User: My target is a DNA-binding protein from Brevibacterium: MSYFDLRFQLKQAVNDSEAMRFGEQGFFFDSSDSVPYVTVDVSGDNAADQALYEAHRKLQADGLDVERAVPNLVTASSMANRFGVSRQAAQRWSKAESFPLPIITDGTTLWYWPDVRSWVQSERGKTTFDECQYPTLDDYTLFNAALLGAGASAA
My starting design is an 89-residue minibinder: SEEEEELKEEKKLLIMKIRRHFDRLKELGMNDFTDEEMKEVEEYEKMLEEFEEDDDEEEFEKLLKGMKKMSKKLSLIVQKILLKKRRKQ

A model of the two together, with the target as the first chain:
Amino acid sequence: MSYFDLRFQLKQAVNDSEAMRFGEQGFFFDSSDSVPYVTVDVSGDNAADQALYEAHRKLQADGLDVERAVPNLVTASSMANRFGVSRQAAQRWSKAESFPLPIITDGTTLWYWPDVRSWVQSERGKTTFDECQYPTLDDYTLFNAALLGAGASAA
Amino acid sequence: SEEEEELKEEKKLLIMKIRRHFDRLKELGMNDFTDEEMKEVEEYEKMLEEFEEDDDEEEFEKLLKGMKKMSKKLSLIVQKILLKKRRKQ
């Protein structure tokens, strides 16, 4: 039995009234730089990649149109915050030879959170309260490609 | 029994869901909480600890109903804080 906490970019923001109504259902709406997002909780025996499809189906059933699924990415500051350590400590971790490679290094450096969590636990013996399971980056790629294929067929 | 195992799994998943709500609240920060909301969240943390240790299967349905209600109230607090932050953007 696994618990997933999956984030999606929406095509349209949800107004405050609808956001409060959906919050009772476990859909949590936020935004960053005016880009709208939703986070969906999923639990069950499903594999992590199937959890993406289940979360998307729940969103579709409520008329919420998804632009893409969004991997859980962290900066040095956000990983430091999640572990309760200084930013300097997290930066030192990120320079270790075996530390996971970043996803993006242009302007801001971003790492895939589950890779960071696993590395820090194994190499530094630190854990967080986040016990969620996550899809792989390939799972996100396949899911997002399926979204484009479905939209192209309908068009 | 299969029924007992299903109820234990339901309890476990509900506890994980409630813990996720607390994690979200901690990540969002306490600056947007009213004093009443802070007291309510603290009370819910105490209730969760008692819930995790309670093995009373005869009152299990009432316990689950109460914890589902707490989870729902916590989820609404989370959403309210997220909307406060969105309006400040």
How does it sit on the target?

Reply: It binds through helices 1 and 3. On helix 1, M16, K17 and R20 lie against target Y3, while R20 and R24 form salt bridges with target D5. Helix 3 covers target A19, M20 and F28, and its R86 and R87 pair with target D16. All structures and binding effects here are computed predictions, not measurements.

User: Rate L13->I as a modification to the binder.

Reply: Neutral, most likely. On helix 1, either side chain touches target M1 and S43, so moving the branch point changes little. The starting design remains the running best.

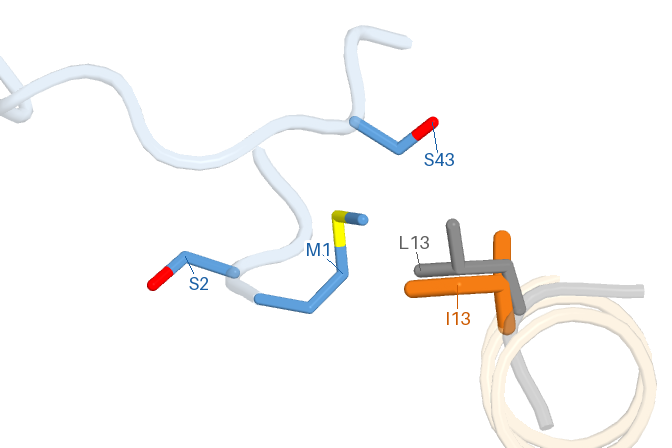
L13->I beside target M1, S2 and S43, with the old side chain gray, the new one orange and target residues blue. Dashes in these pictures mark polar contacts in a single prediction; a bond that most other predictions lack is treated as absent in the text.

User: I only have budget for variants that improve binding. Does R19->K/E45->F qualify?

Reply: It qualifies; predicted binding goes up. Neither original residue has a lasting target contact. Now K19 on helix 1 forms a salt bridge with target E131, and K19, F22 and helix 2's F45 all meet target F129. Covering that aromatic ring plausibly helps, although binder D23 ends up near the like charge of target D130. Neither substitution can be credited alone, and both enter the running best.

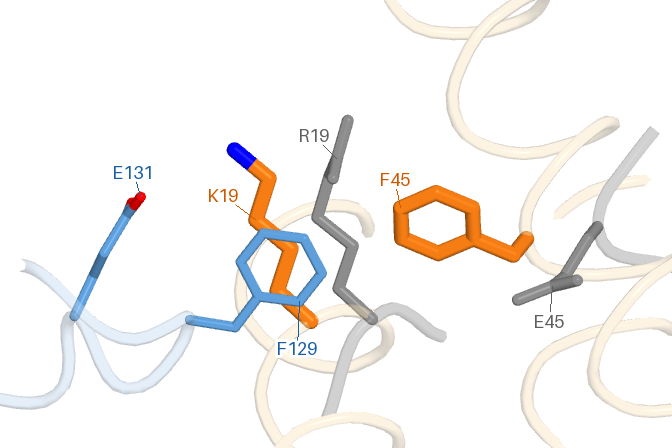
R19->K/E45->F with target F129 and E131.

User: Is F22->I/R86->I harmful or helpful?

Reply: Harmful, the predictions suggest. Binder I22 still touches target F129. On helix 3, I86 rests against target D30 and S31 but gives up arginine's salt bridge to target D16 and hydrogen bond to the target V14 backbone. Those losses are a likely cause, though the missing ring at binder position 22 may also matter. Neither is kept.

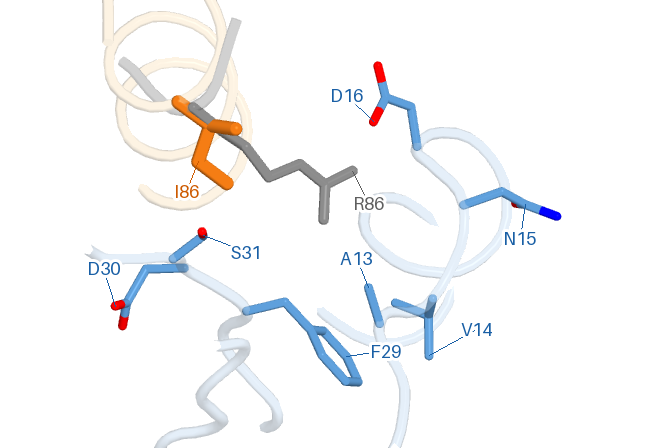
R86->I with target V14, D16, D30 and S31.

User: Explain what E27->D/Q79->R does to binding.

Reply: It severely impairs predicted binding. On helix 1, the shorter D27 keeps the salt bridge to target R82 but loses a backbone hydrogen bond with target N81. On helix 3, R79 bonds to the target backbone at M20, where Q79 reaches F29, and binder S75, L76 and K80 lose contacts too. The bulkier arginine may unseat this helix, but either substitution could contribute. The running best stands.

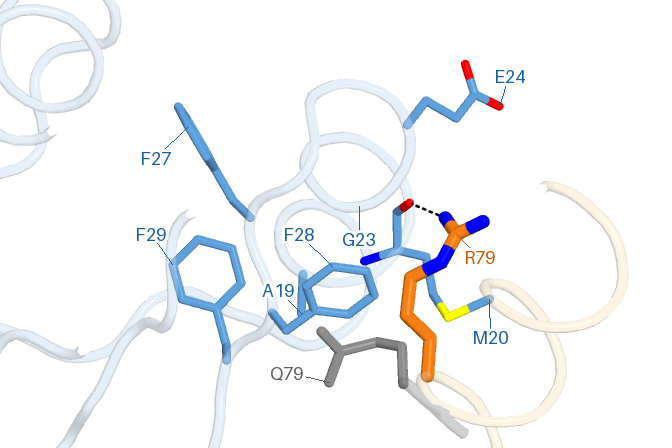
Q79->R among target A19, M20, G23, F28 and F29.

User: How would you rate D23->M/V78->F?

Reply: Harmful, most likely, so it is set aside. M23 on helix 1 removes a charge repulsion and touches target R82, W113 and D130, but leaves target F129. Binder F78 meets target F28 as valine does. Binder K26 gains a hydrogen bond, while L82, R86 and Q89 each lose a contact, which suggests the larger ring could displace the end of helix 3.

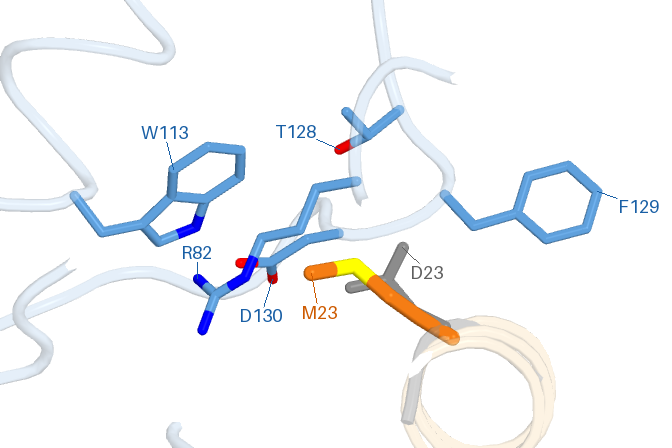
D23->M with target R82, W113, F129 and D130.

User: Does K26->D/Q89->D earn a place in my budget?

Reply: It doesn't; predicted binding goes down. K26 on helix 1 lies against target R82, whereas D26 only grazes target N81. At the binder's tail, D89 trades hydrogen bonds with target S31 for ones to the backbone of target D33 and S34, bringing two acids close together. That repulsion or the lost packing could be responsible. Neither is carried forward.

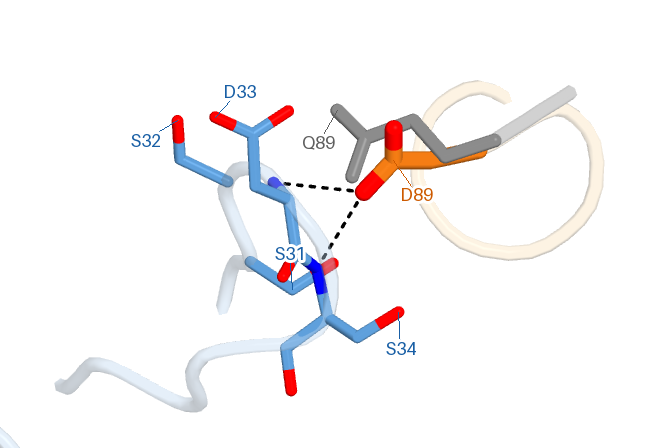
Q89->D beside target S31, S32, D33 and S34.

User: Is D23->Q harmful or helpful?

Reply: Helpful, by prediction. Binder D23 sits against target F129 and the similarly charged D130. Neutral Q23 stays on F129 and hydrogen bonds to the target backbone at R82 and F129, although binder F22 loses its F129 contact. Methionine also removes the charge, in a pair that fares worse, so the new bonds may matter alongside the relief of repulsion. Q23 joins the running best.

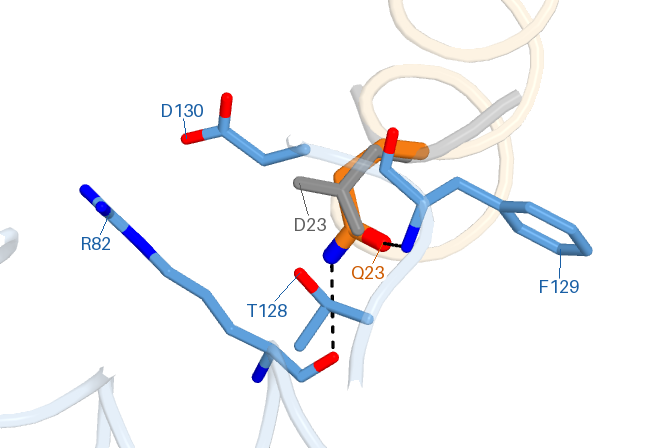
D23->Q with target R82, T128, F129 and D130.

User: What does R24->S/S75->A do to binding?

Reply: It leaves predicted binding about unchanged. S24 on helix 1 gives up arginine's contacts with target D5 and F28. A75 on helix 3 still touches F28 but has no hydroxyl to bond to the target G23 backbone. Either these interactions are dispensable, or new ones compensate: binder L13 meets target S2, and binder F22 regains target F129. The pair is not adopted.

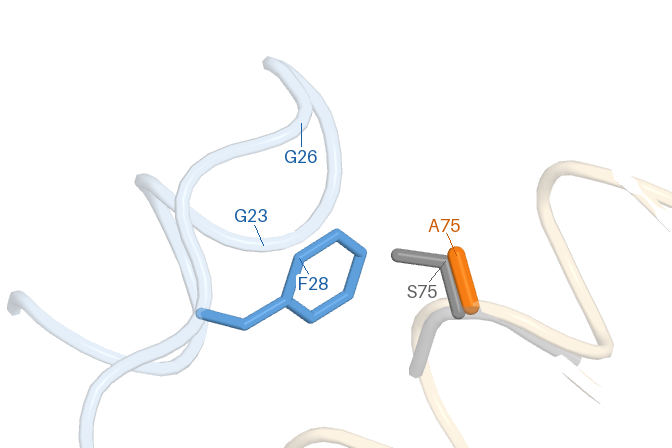
S75->A near target G23, G26 and F28.

User: Rate R24->K/K26->H for me.

Reply: Beneficial, most likely. Binder K24 loses the salt bridge to target D5 and only brushes target F28. Binder H26 lies against target R82 and bonds to the target backbone at N81, where lysine bonds at R82. Elsewhere, binder R20 gains contacts with target G26 and D41, and binder K19 settles against target E131. The benefit may come partly through these neighbors. Both substitutions go into the running best.

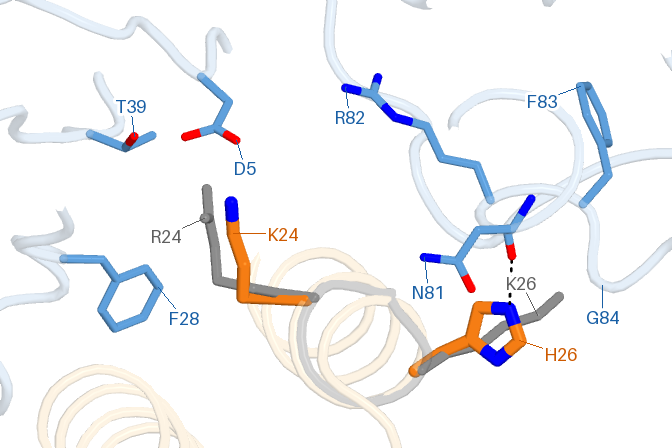
R24->K/K26->H with target D5, F28, N81 and R82.

User: Does L13->I/M16->L qualify as an improvement?

Reply: It doesn't; predicted binding is flat. On helix 1, I13 keeps target M1 and S43 and adds Y3, while L16 touches target Y3 and E131 just as methionine does. Similar hydrophobic side chains seem interchangeable here, and the running best stays.

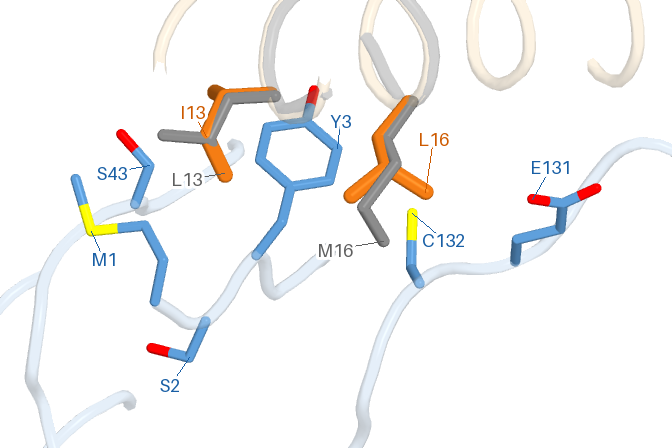
L13->I/M16->L with target M1, Y3, S43 and E131.

User: Would M16->L/K72->R hurt or help?

Reply: Neither, according to the predictions. Binder L16 again preserves the contacts with target Y3 and E131. On helix 3, R72 rests more fully against target E24 than lysine does, but keeps the same charge and brings no evident gain. Neither is retained.

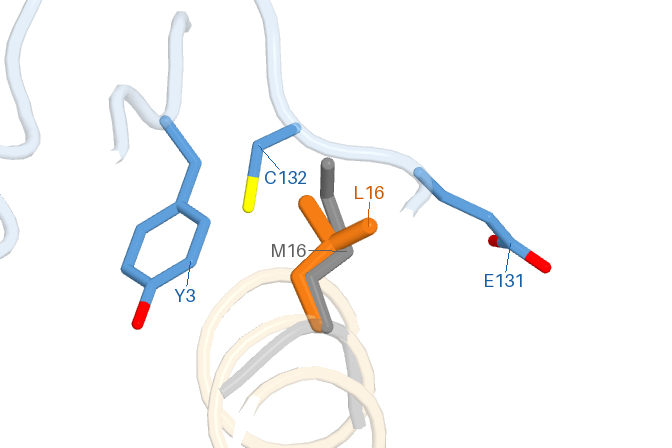
M16->L beside target Y3, E131 and C132.

User: Explain the effect of L13->I/L76->I.

Reply: Modelled binding stays about the same, and so does the running best. Binder I13 holds target M1 and exchanges target S43 for Y3. On helix 3, I76 lies against target E24 as leucine does. Both swaps preserve size and hydrophobicity, which probably explains the tolerance.

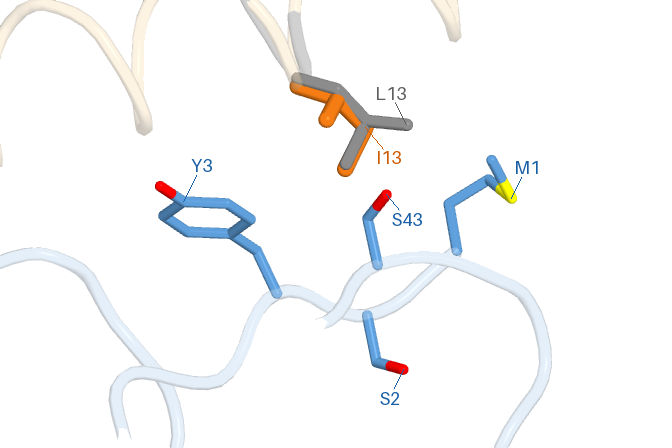
L13->I with target M1, S2, Y3 and S43.

User: How does L76->A/Q79->R rate?

Reply: Harmful, most likely. The small binder A76 no longer reaches target E24. Binder R79 bonds to the target backbone at G23 instead of F29 and leaves target A19 and M20, while binder R20 and S75 lose their bonds to the target backbone. Both variants containing R79 fare worse, which points to a need for glutamine here, though neither isolates it. The pair is dropped.

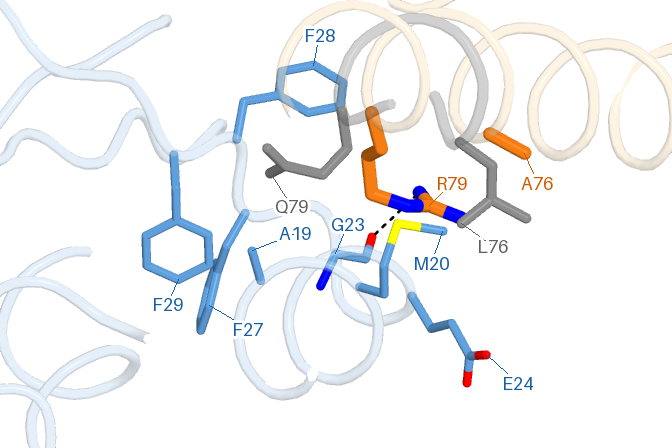
L76->A/Q79->R among target M20, G23, E24, F28 and F29.

User: Is L76->I/V78->I worth my budget?

Reply: No; computed binding is level. On helix 3, I76 keeps target E24 and I78 keeps target F28. Binder R20 gains target C132 but loses its bond to target G26, and binder Q79 loses its packing against target F29. These shifts appear minor or offsetting, so the running best holds.

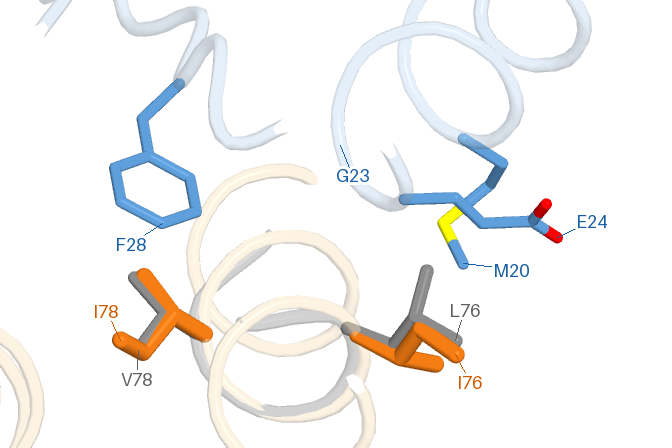
L76->I/V78->I with target M20, G23, E24 and F28.

User: Is E27->A/K72->L harmful or helpful?

Reply: Very harmful, the predictions indicate. Binder A27 still touches target R82 but loses the salt bridge to it and the backbone hydrogen bond with target N81. Binder L72 lies against target E24. Along helix 1, K17 loses target Y3 and D41, with K24 taking over the D41 salt bridge. Both variants replacing E27 lose the N81 bond and fall steeply, so glutamate's reach may matter as well as its charge, although each carries a second substitution. Neither change is kept.

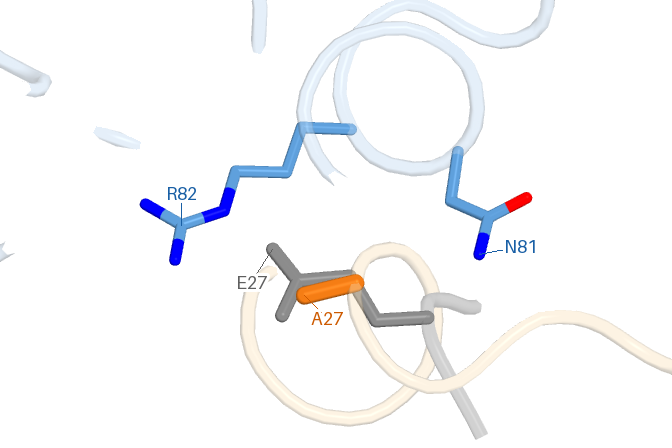
E27->A beside target N81 and R82.

User: What does M16->L do by itself?

Reply: It leaves expected binding essentially unchanged. Leucine takes over methionine's contacts with target Y3 and E131, suggesting that the site has no special need for sulfur. The running best keeps M16.

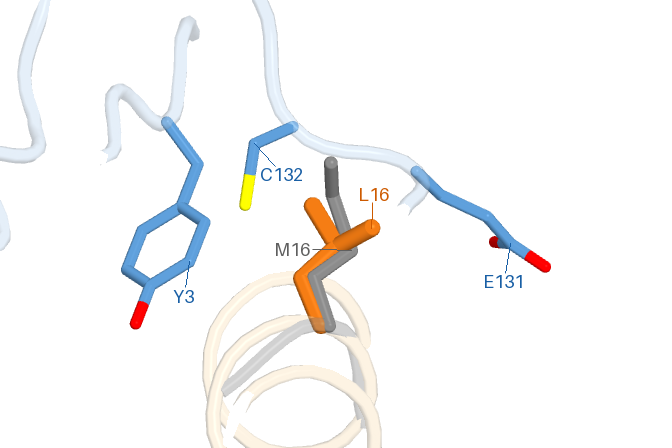
M16->L with target Y3, E131 and C132.

User: Rate M16->E/R20->N as a modification.

Reply: Strongly harmful, most likely. Binder R20 forms salt bridges with target D5 and D41, bonds to the target G26 backbone and touches target Y3 and F28. The shorter, neutral N20 keeps Y3 and hydrogen bonds to D5, but forms no salt bridge. Binder E16 stays on target Y3 and leaves target E131, and binder K17 loses its bridge to D41. Removing a positive charge and adding a negative one probably suits this acidic patch poorly, though their shares cannot be separated. The variant is rejected.

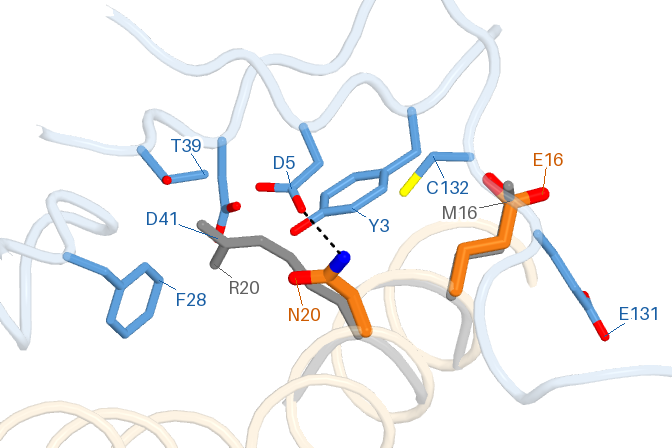
M16->E/R20->N with target Y3, D5, F28, D41 and E131.

User: Which design is best overall?

Reply: The one carrying R19->K/D23->Q/R24->K/K26->H/E45->F. It is predicted to bind far better than the start, and its interface is modelled with confidence.
Its sequence is: SEEEEELKEEKKLLIMKIKRHFQKLHELGMNDFTDEEMKEVEEYFKMLEEFEEDDDEEEFEKLLKGMKKMSKKLSLIVQKILLKKRRKQ

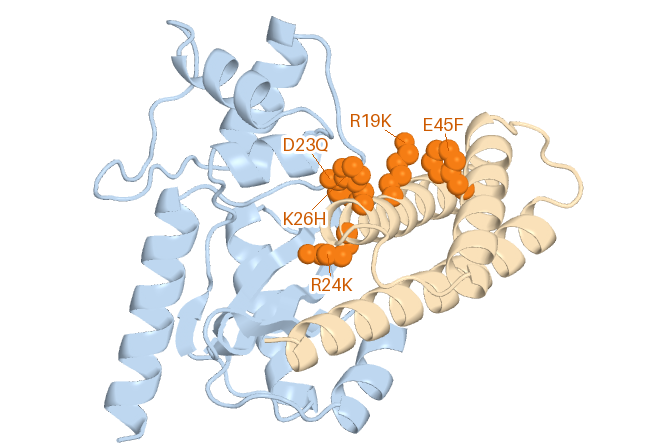
The whole final complex, with the target pale blue, the binder pale orange and side chains that differ from the start as orange spheres.

User: What does this target want from a binder?

Reply: On helix 1, the predictions favor positive side chains facing the target's acids: K17 and R20 at the target D5 and D41 patch, and K19 at target E131. Further along, they favor binder Q23, H26 and E27, which hydrogen bond around target N81 and R82, with E27 also pairing with the charge of R82. Aromatic binder F22 and F45 cover target F129.

On helix 3, they favor Q79 against the target F29 backbone, hydrophobic V78, L82 and L83 over target F28, A19 and M20, and arginine at 86 beside target D16. Binder positions 13, 16, 72, 76 and 78 accept conservative swaps without predicted gain.

Most of this is inferred from paired substitutions. With that caution, the predictions argue against acids near the target's acids at binder positions 16, 23 and 89, much bulkier residues at 78 or 79, and shortening or neutralizing binder R20, E27 or R86.